Researcher: The target is a Cys-tRNA(Pro)/Cys-tRNA(Cys) deacylase from Chloroflexota.

Target sequence: MPPSKPPAVRLLEARKVPHRLIRFDPAIRSAVDVAREAGVEPARVLKTLVLEPEPPQRKPVLLMVPATIEVDLKQLAAVLGLKRLRMARHADAERMTGLEVGGISALALAGKGFPALVDAAALRHATVFVSAGVRGADIELAPADLVAVTGARAVDLRPGTSAE

Starting nanobody, numbered sequentially along the chain: QVQLQESGGGLVQAGGSLRLSCAASGSIFSIYAMGWYRQAPGKQRELVAAIFSNGETNYANSVKGRFTISRDNAANTVYLQMNSLKPEDTAVYYCNVIARTGRFGSKVYWGQGTQVTVSS

Structure prediction before any mutation:
Amino acid sequence: MPPSKPPAVRLLEARKVPHRLIRFDPAIRSAVDVAREAGVEPARVLKTLVLEPEPPQRKPVLLMVPATIEVDLKQLAAVLGLKRLRMARHADAERMTGLEVGGISALALAGKGFPALVDAAALRHATVFVSAGVRGADIELAPADLVAVTGARAVDLRPGTSAE
Amino acid sequence: QVQLQESGGGLVQAGGSLRLSCAASGSIFSIYAMGWYRQAPGKQRELVAAIFSNGETNYANSVKGRFTISRDNAANTVYLQMNSLKPEDTAVYYCNVIARTGRFGSKVYWGQGTQVTVSS
């Protein structure tokens, strides 16, 4: 039987969003390794983090950031007016999204009520790569289309003044 | 709400020039980026150029050195100067804007498109 289309591909095709599917070894799970395999700048490959706000909300928050950055969750919580944000544990992220870690995708979850954020720096590229919703597959698309599909708020994740 | 009005398309001979304009109106309090995309018959829409609120620009490789994006912040208008036009530049050109819609969320607004036809 032919392999199923990744979840994000079905959504993008239905909405007629320009994109390109990239397949790679499903054992590759880090966005940095995906960038190396695809021969693209790591800054163009976005990882999707599942964040739990405090107090708890109905859905966790999805954050799309370049492969190469670490996120200051205290700073992000302050920007959003939240008391706290923490990284969901892998099992919780999988339960809450219905997707496997390494394949979590804001595109695949579009329209399911997950608030989404994207690092503003990602919008500087002609195209970016995000998971297609399964391990071993990414979607290349324009950042404007990523925002249009996910509704993601652009956030500035640069460190504060003390982080020179 | 943001409304976009494109103009400046038309028919031009190869090697010629056109200037596209796109005026944005409405509640424009947080435009993050403005850009031009194009779609040729039978092809997917592709980025041509973008300009960001900090003045940075981005161009498709196929248009670098021939096209220039710029904007007039006072008029909320983005321009695309297209020089040395080639038949393969023939497409419908779309303006877009990425903007905040409130406390949370962003939205992309698209123009209706303007036809550019380059004859040899």
């Amino acid at each position: 039987m032919p392999p199923s289309k990744p979840p994000a591909v079905r959504l993008l095709e239905a909405r007629k969003v320009p994109h390109r599917l990239i397949r790679f070894d499903p054992a590759i799970r880090s966005a940095v390794d995906v960038a190396r395999e695809a021969g693209v700048e790591p800054a163009r490959v976005l990882k999707t983090l599942v964040l739990e706000p405090e107090p708890p909300q109905r859905k966790p928050v999805l954050l799309m950031v370049p492969a190469t950055i670490e996120v200051d969750l205290k700073q992000l919580a302050a920007v959003l007016g939240l008391k706290r944000l923490r990284m969901a544990r892998h099992a919780d992220a999988e339960r809450m999204t219905g997707l496997e870690v390494g394949g979590i995708s804001a595109l695949a979850l579009a329209g399911k009520g997950f608030p989404a954020l994207v690092d503003a720096a990602a919008l500087r590229h002609a195209t970016v790569f995000v998971s297609a919703g399964v391990r071993g597959a990414d979607i290349e698309l324009a950042p404007a289309d990523l925002v249009a599909v996910t509704g993601a708020r652009a956030v500035d994740l640069r460190p504060g003044t003390s982080a020179e | 709400q943001v409304q976009l009005q494109e103009s400046g398309g038309g028919l031009v001979q190869a090697g010629g020039s056109l200037r596209l304009s796109c005026a944005a109106s409405g509640s424009i309090f947080s435009i993050y980026a403005m850009g031009w995309y194009r779609q040729a018959p039978g092809k997917q829409r592709e980025l041509v150029a973008a300009i960001f609120s900090n003045g940075e620009t981005n161009y498709a490789n196929s248009v670098k050195g021939r096209f220039t994006i710029s904007r007039d912040n006072a008029a909320n208008t983005v321009y695309l100067q297209m020089n040395s036009l080639k038949p393969e530049d023939t497409a419908v050109y779309y303006c877009n804007v990425i903007a905040r819609t409130g406390r949370f969320g962003s939205k992309v607004y698209w123009g209706q498109g303007t036809q550019v036809t380059v004859s040899s």

Modeller: All structures and outcomes here come from computation, not from experiment.

Researcher: What happens with Y32W in the nanobody's CDR1, plus N96A and S106K in CDR3?

Modeller: The variant is predicted to weaken binding sharply, and it has no reliable pose. Y32 rests on the target's A120 and L123 and hydrogen-bonds to R124 and the A120 backbone. S106 bonds to the target backbone at G151 and A152, while N96 only grazes target A144. Larger side chains may crowd the interface, but no single mutation can be blamed.

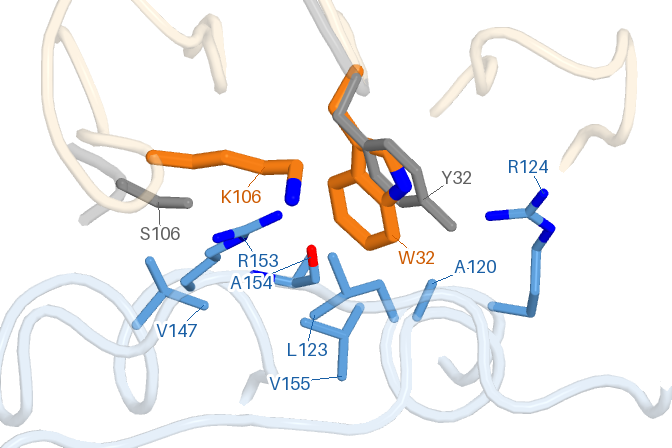
Y32W and S106K on the earlier pose near target A120, L123, R124 and R153, with old side chains gray, new ones orange and target residues blue. Here and below, any dashes link polar atoms that lie close in one sampled model; the text goes by what most predictions agree on, which may be fewer bonds.

Researcher: What about E56D and N58K in CDR2, with I98V in CDR3?

Modeller: They underperform badly in silico, with no convincing pose. E56 forms a salt bridge with the target's R124, and I98 sits against target A144. The shorter replacements may not reach, and lysine at 58 may bring positive charge too near R124.

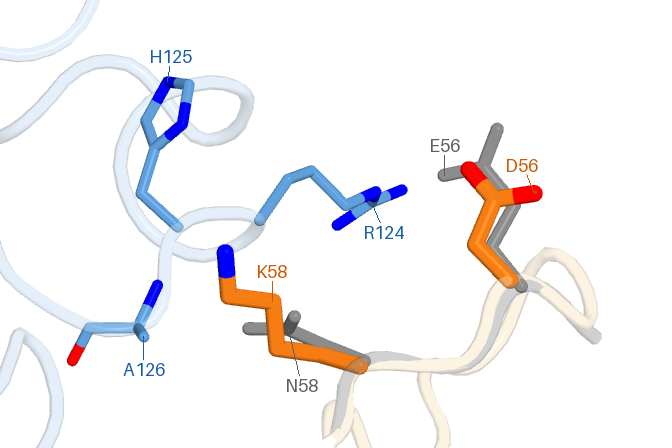
N58K and E56D on the earlier pose, beside target R124, H125 and A126.

Researcher: And F52S alone, in CDR2?

Modeller: It is expected to hurt a great deal. F52 lies against the target's L123 and R124, whereas serine makes no lasting contact. The binder's Y32 also lets go of A120, and new hydrogen bonds to the target's A154 backbone apparently cannot compensate. Position 52 probably needs a nonpolar side chain.

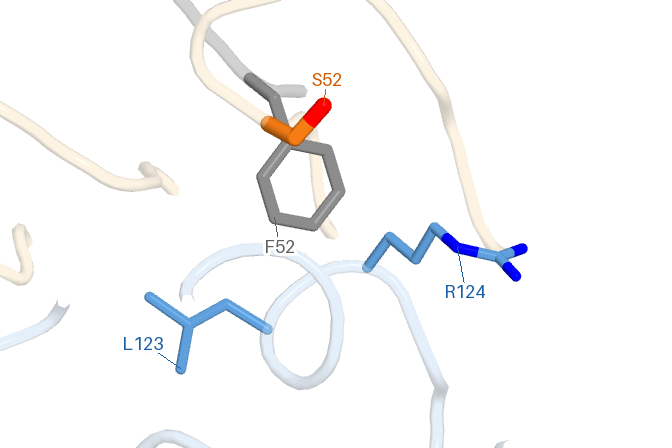
F52S beside target L123 and R124.

Researcher: How do Y32L, N96P and S106G fare?

Modeller: Predicted binding is far weaker, and the pose is uncertain. Leucine lacks Y32's hydrogen-bonding hydroxyl, proline may distort the base of CDR3, and glycine may loosen the stretch that pairs with the target's G151.

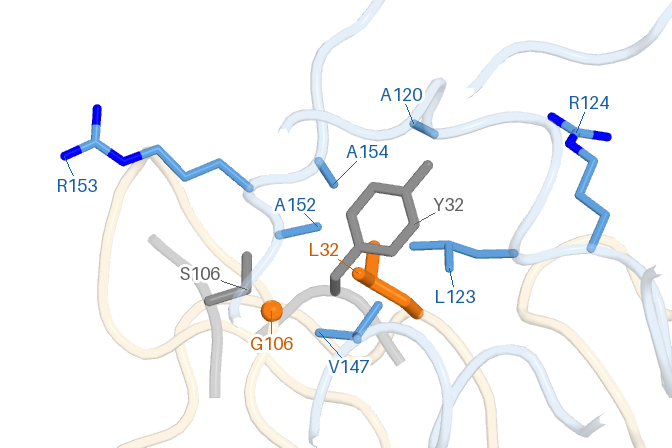
Y32L and S106G near target A120, L123, R124 and A152.

Researcher: What of Y32S with I98L and R103P in CDR3?

Modeller: This variant also underperforms heavily in silico, without a dependable pose. R103 hydrogen-bonds through its backbone to the target's R153, and proline, which has no amide hydrogen, could disrupt that. Losing Y32's ring or reshaping I98's contact could also contribute.

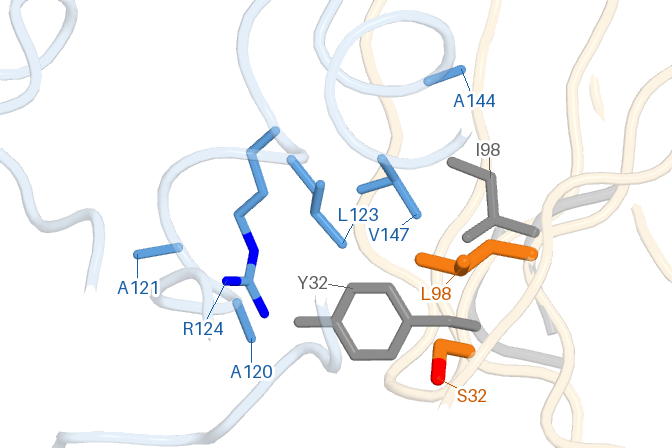
Y32S and I98L near target A120, L123, R124 and A144.

Researcher: And V108Y alone, in CDR3?

Modeller: It is predicted to weaken binding greatly. V108 fits against V147 and A148 on a target helix, and with tyrosine no credible pose emerges. That close fit probably leaves no room for a large ring.

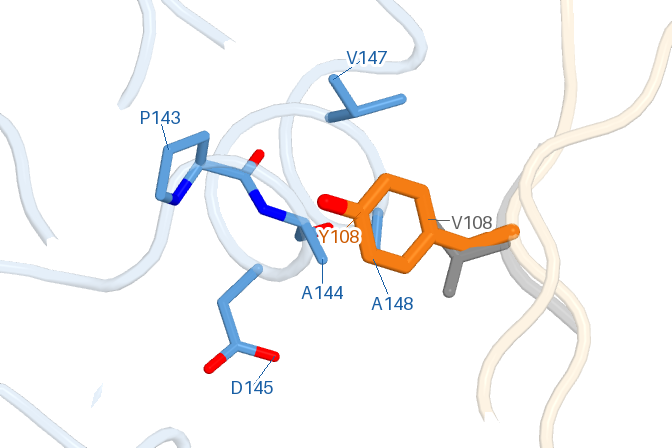
V108Y on the earlier pose, near target A144, V147 and A148.

Researcher: What do F104E, G105V and S106W do in CDR3?

Modeller: They are expected to hurt severely, and the placement is unreliable. F104 touches the target's L80, a poor partner for glutamate. G105 only brushes target G151 and R153, but added bulk there or at 106 could disturb the neighbouring backbone bonds.

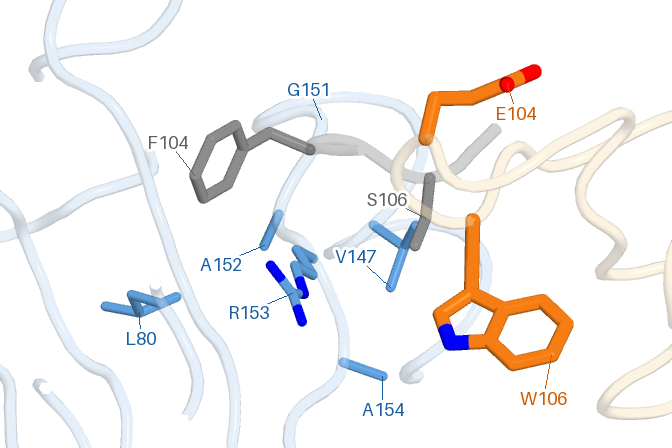
S106W and F104E on the earlier pose, near target L80, G151, A152 and R153.

Researcher: How about E56R with I98Y?

Modeller: The pair falls far behind in silico and gives no trustworthy pose. Arginine replaces the attraction to the target's R124 with a like charge, and tyrosine may be too big for I98's place against A144.

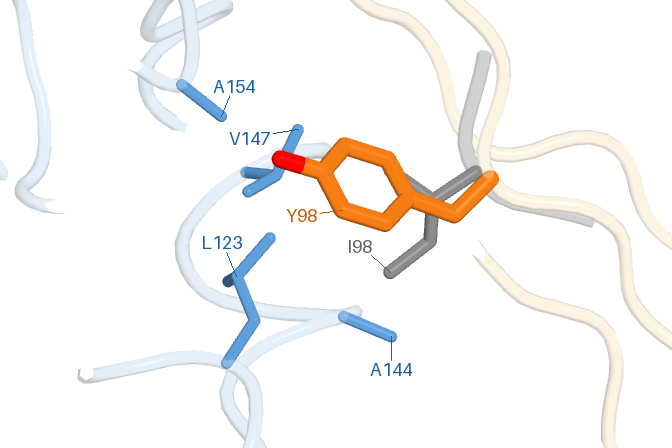
I98Y on the earlier pose, near target L123, A144 and V147.

Researcher: And F29S in CDR1 with E56Y?

Modeller: That is predicted to weaken binding. Position 29 has no stable target contact either way. Y56 lies on the target's L123 and R124, but the salt bridge is gone. The pose shifts, and the binder's Y32 leaves A120 and L123. New contacts, including one from framework Y37 to target D145, seem not to cover those losses.

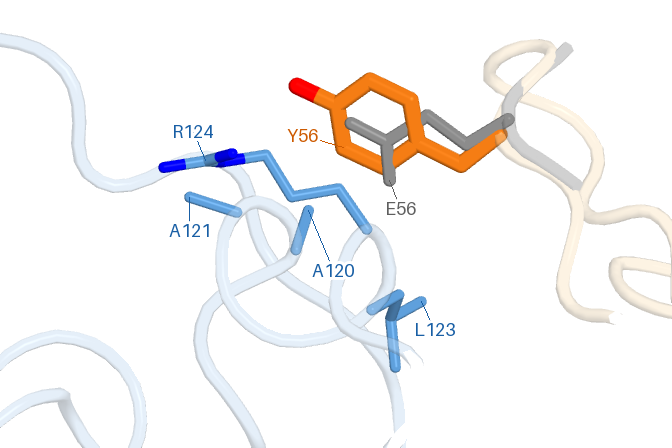
E56Y near target L123 and R124, with the old binder laid onto the new pose.

Researcher: What happens with N96S, F104H and V108A?

Modeller: They are expected to hurt considerably, with no well-defined pose, so the starting design is still the best design so far. Histidine is a more polar partner for the target's L80, and alanine offers less surface to V147 and A148. Either could matter.

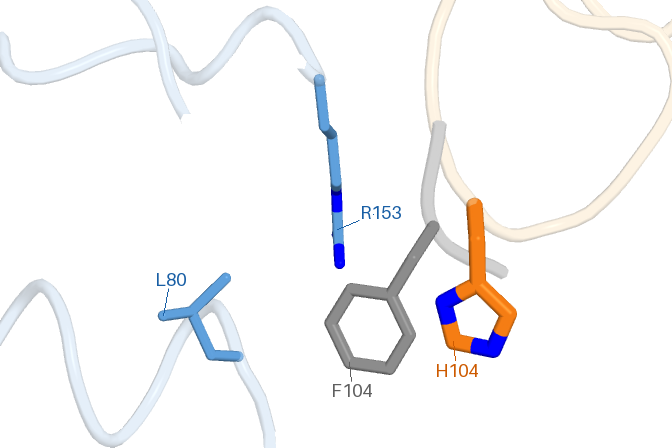
F104H beside target L80 and R153.

Researcher: What about Y32F, R103I and G105R?

Modeller: This variant outperforms in silico and becomes the best design so far. F32 loses tyrosine's hydrogen bonds but stays against the target's A120 and L123 and reaches A154. I103 keeps the backbone bond to target R153, while R105, like the glycine, only skims G151 and R153. The binder's F104 now lies among the target's V61, L82, P115 and L117. That fuller hydrophobic contact may explain the gain, but the credit cannot be divided among the mutations.

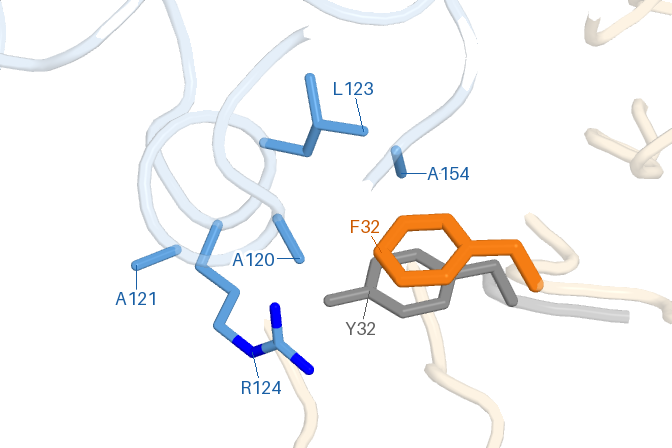
Y32F among target A120, L123, R124 and A154.

Researcher: On that design, what do G102L and F104S do?

Modeller: They are predicted to weaken binding drastically, and no reliable pose remains. Serine is probably too small and polar for F104's hydrophobic patch. G102 hardly meets the target's R153, though leucine there could restrict the loop's shape.

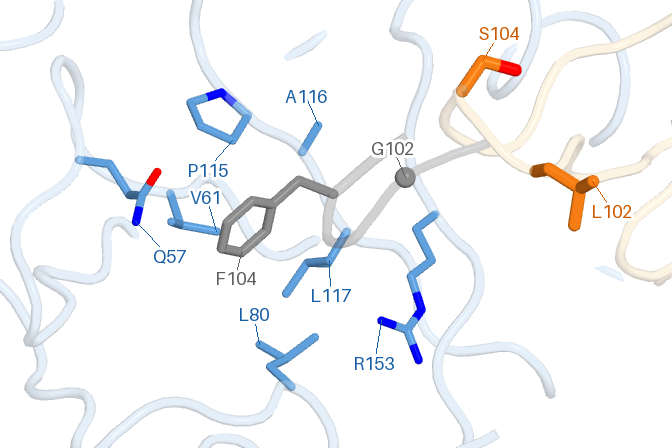
F104S and G102L on the earlier pose, near target V61, P115, L117 and R153.

Researcher: And I103V with F104R?

Modeller: The pair underperforms by a wide margin in silico, again with an uncertain pose. Valine could in principle keep the backbone bond to the target's R153, so a charge on the hydrophobic patch is the likelier cause.

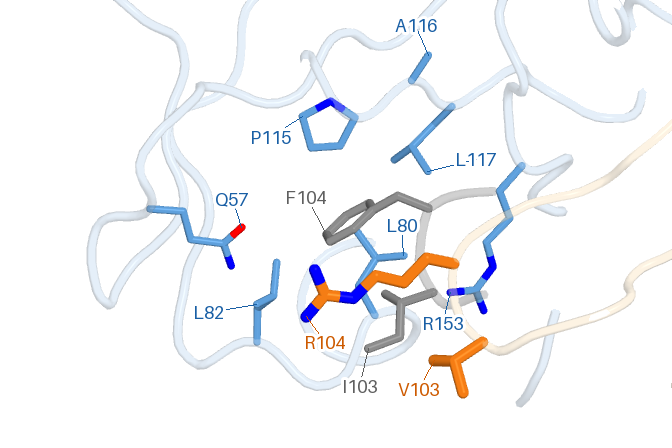
F104R and I103V near target L82, P115, L117 and R153.

Researcher: How do F52V and F104W fare?

Modeller: Together they are expected to help, and this is now the best design so far. V52 keeps phenylalanine's contacts with the target's L123 and R124. W104 holds on to target V61, P115 and L117 and trades L82 for L80. The binder's A33, A50 and N54 gain contacts with L123, R124 and R158 respectively, while its F32 leaves A120 and L123. Valine may let the neighbouring loops approach more closely, and tryptophan may cover the patch better, but neither is tested alone.

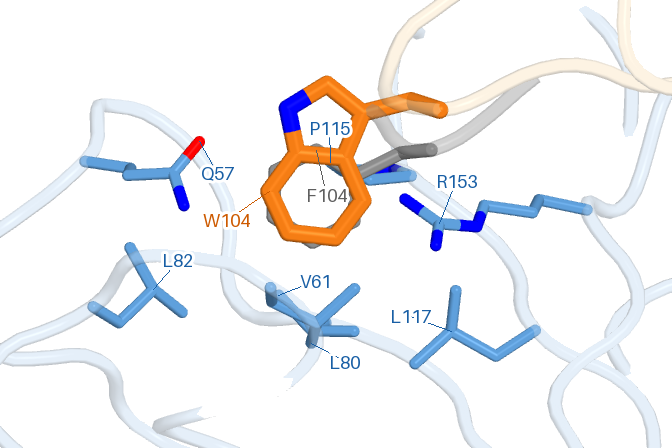
F104W among target V61, L80, L82, P115 and L117.

Researcher: What about F32D alone?

Modeller: It is predicted to strengthen binding, so it joins the best design so far. By this stage F32 leans only on the target's A154. Aspartate keeps that contact and adds a hydrogen bond to the A154 backbone. This plausibly outweighs a few losses elsewhere, including the bond from the binder's S106 to target A152.

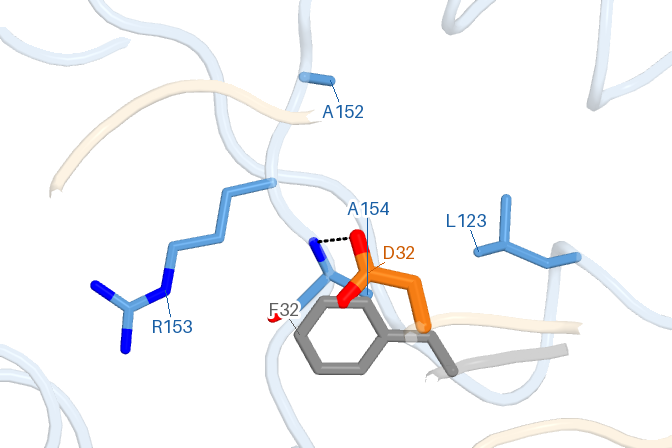
F32D near target L123, R153 and A154.

Researcher: And S53R in CDR2 with W104E?

Modeller: The variant underperforms in silico. S53 scarcely reaches the target's A120, whereas R53 bonds to the A154 backbone, though D32 loses its own bond there. The binder's E56 also gains a salt bridge with target R158. But E104 gives up the whole hydrophobic patch and only grazes R153, which probably costs more than the polar gains return.

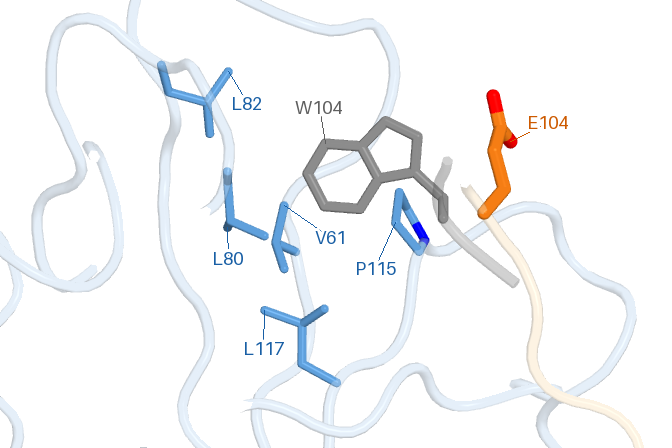
W104E beside target V61, L80, L82, P115 and L117.

Researcher: What does I103F do?

Modeller: It is expected to make little difference and is not carried forward. Phenylalanine keeps the backbone bond to the target's R153 and adds a contact with L80, to no evident benefit. The backbone seems to matter most at this position.

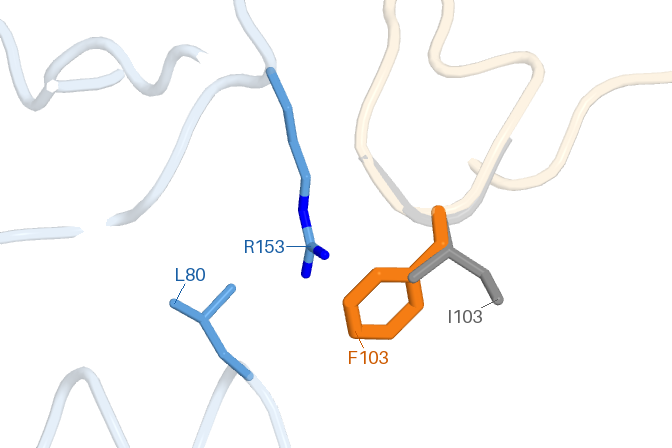
I103F beside target L80 and R153.

Researcher: Which design is best overall?

Modeller: The one carrying Y32D, F52V, R103I, F104W and G105R. It far outperforms the start in silico, and its interface is predicted with confidence.

Final sequence: QVQLQESGGGLVQAGGSLRLSCAASGSIFSIDAMGWYRQAPGKQRELVAAIVSNGETNYANSVKGRFTISRDNAANTVYLQMNSLKPEDTAVYYCNVIARTGIWRSKVYWGQGTQVTVSS

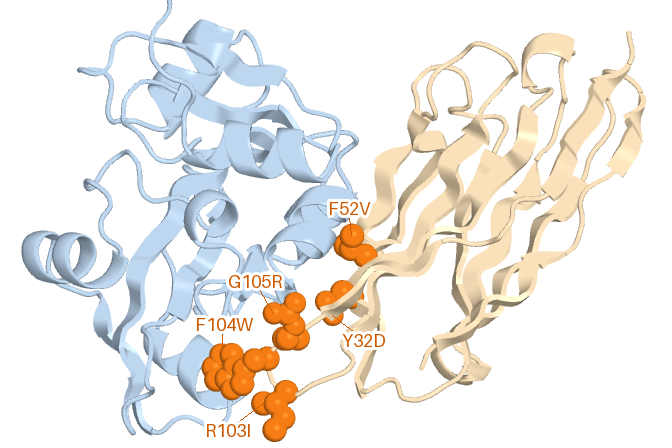
The whole final complex, with the target pale blue, the binder pale orange and side chains that differ from the start as orange spheres.

Researcher: So what does this target want from a binder?

Modeller: The predictions favor a large aromatic side chain at binder position 104, over the target's V61, L80, L82, P115 and L117. Around it, the CDR3 backbone at 103 and 106 should bond to target R153 and G151. Compact hydrophobic residues, I98 and V108, suit the target helix bearing A144, V147 and A148.

The target's L123 and R124 call for a nonpolar residue at 52, with E56 supplying a salt bridge to R124. In the final arrangement, position 32 does better with an aspartate bonding to the target's A154 backbone than with phenylalanine.

The clearest things to avoid are serine at 52 and tyrosine at 108. Polar or charged residues at 104 and replacements for E56 also fare poorly throughout, though always alongside other mutations.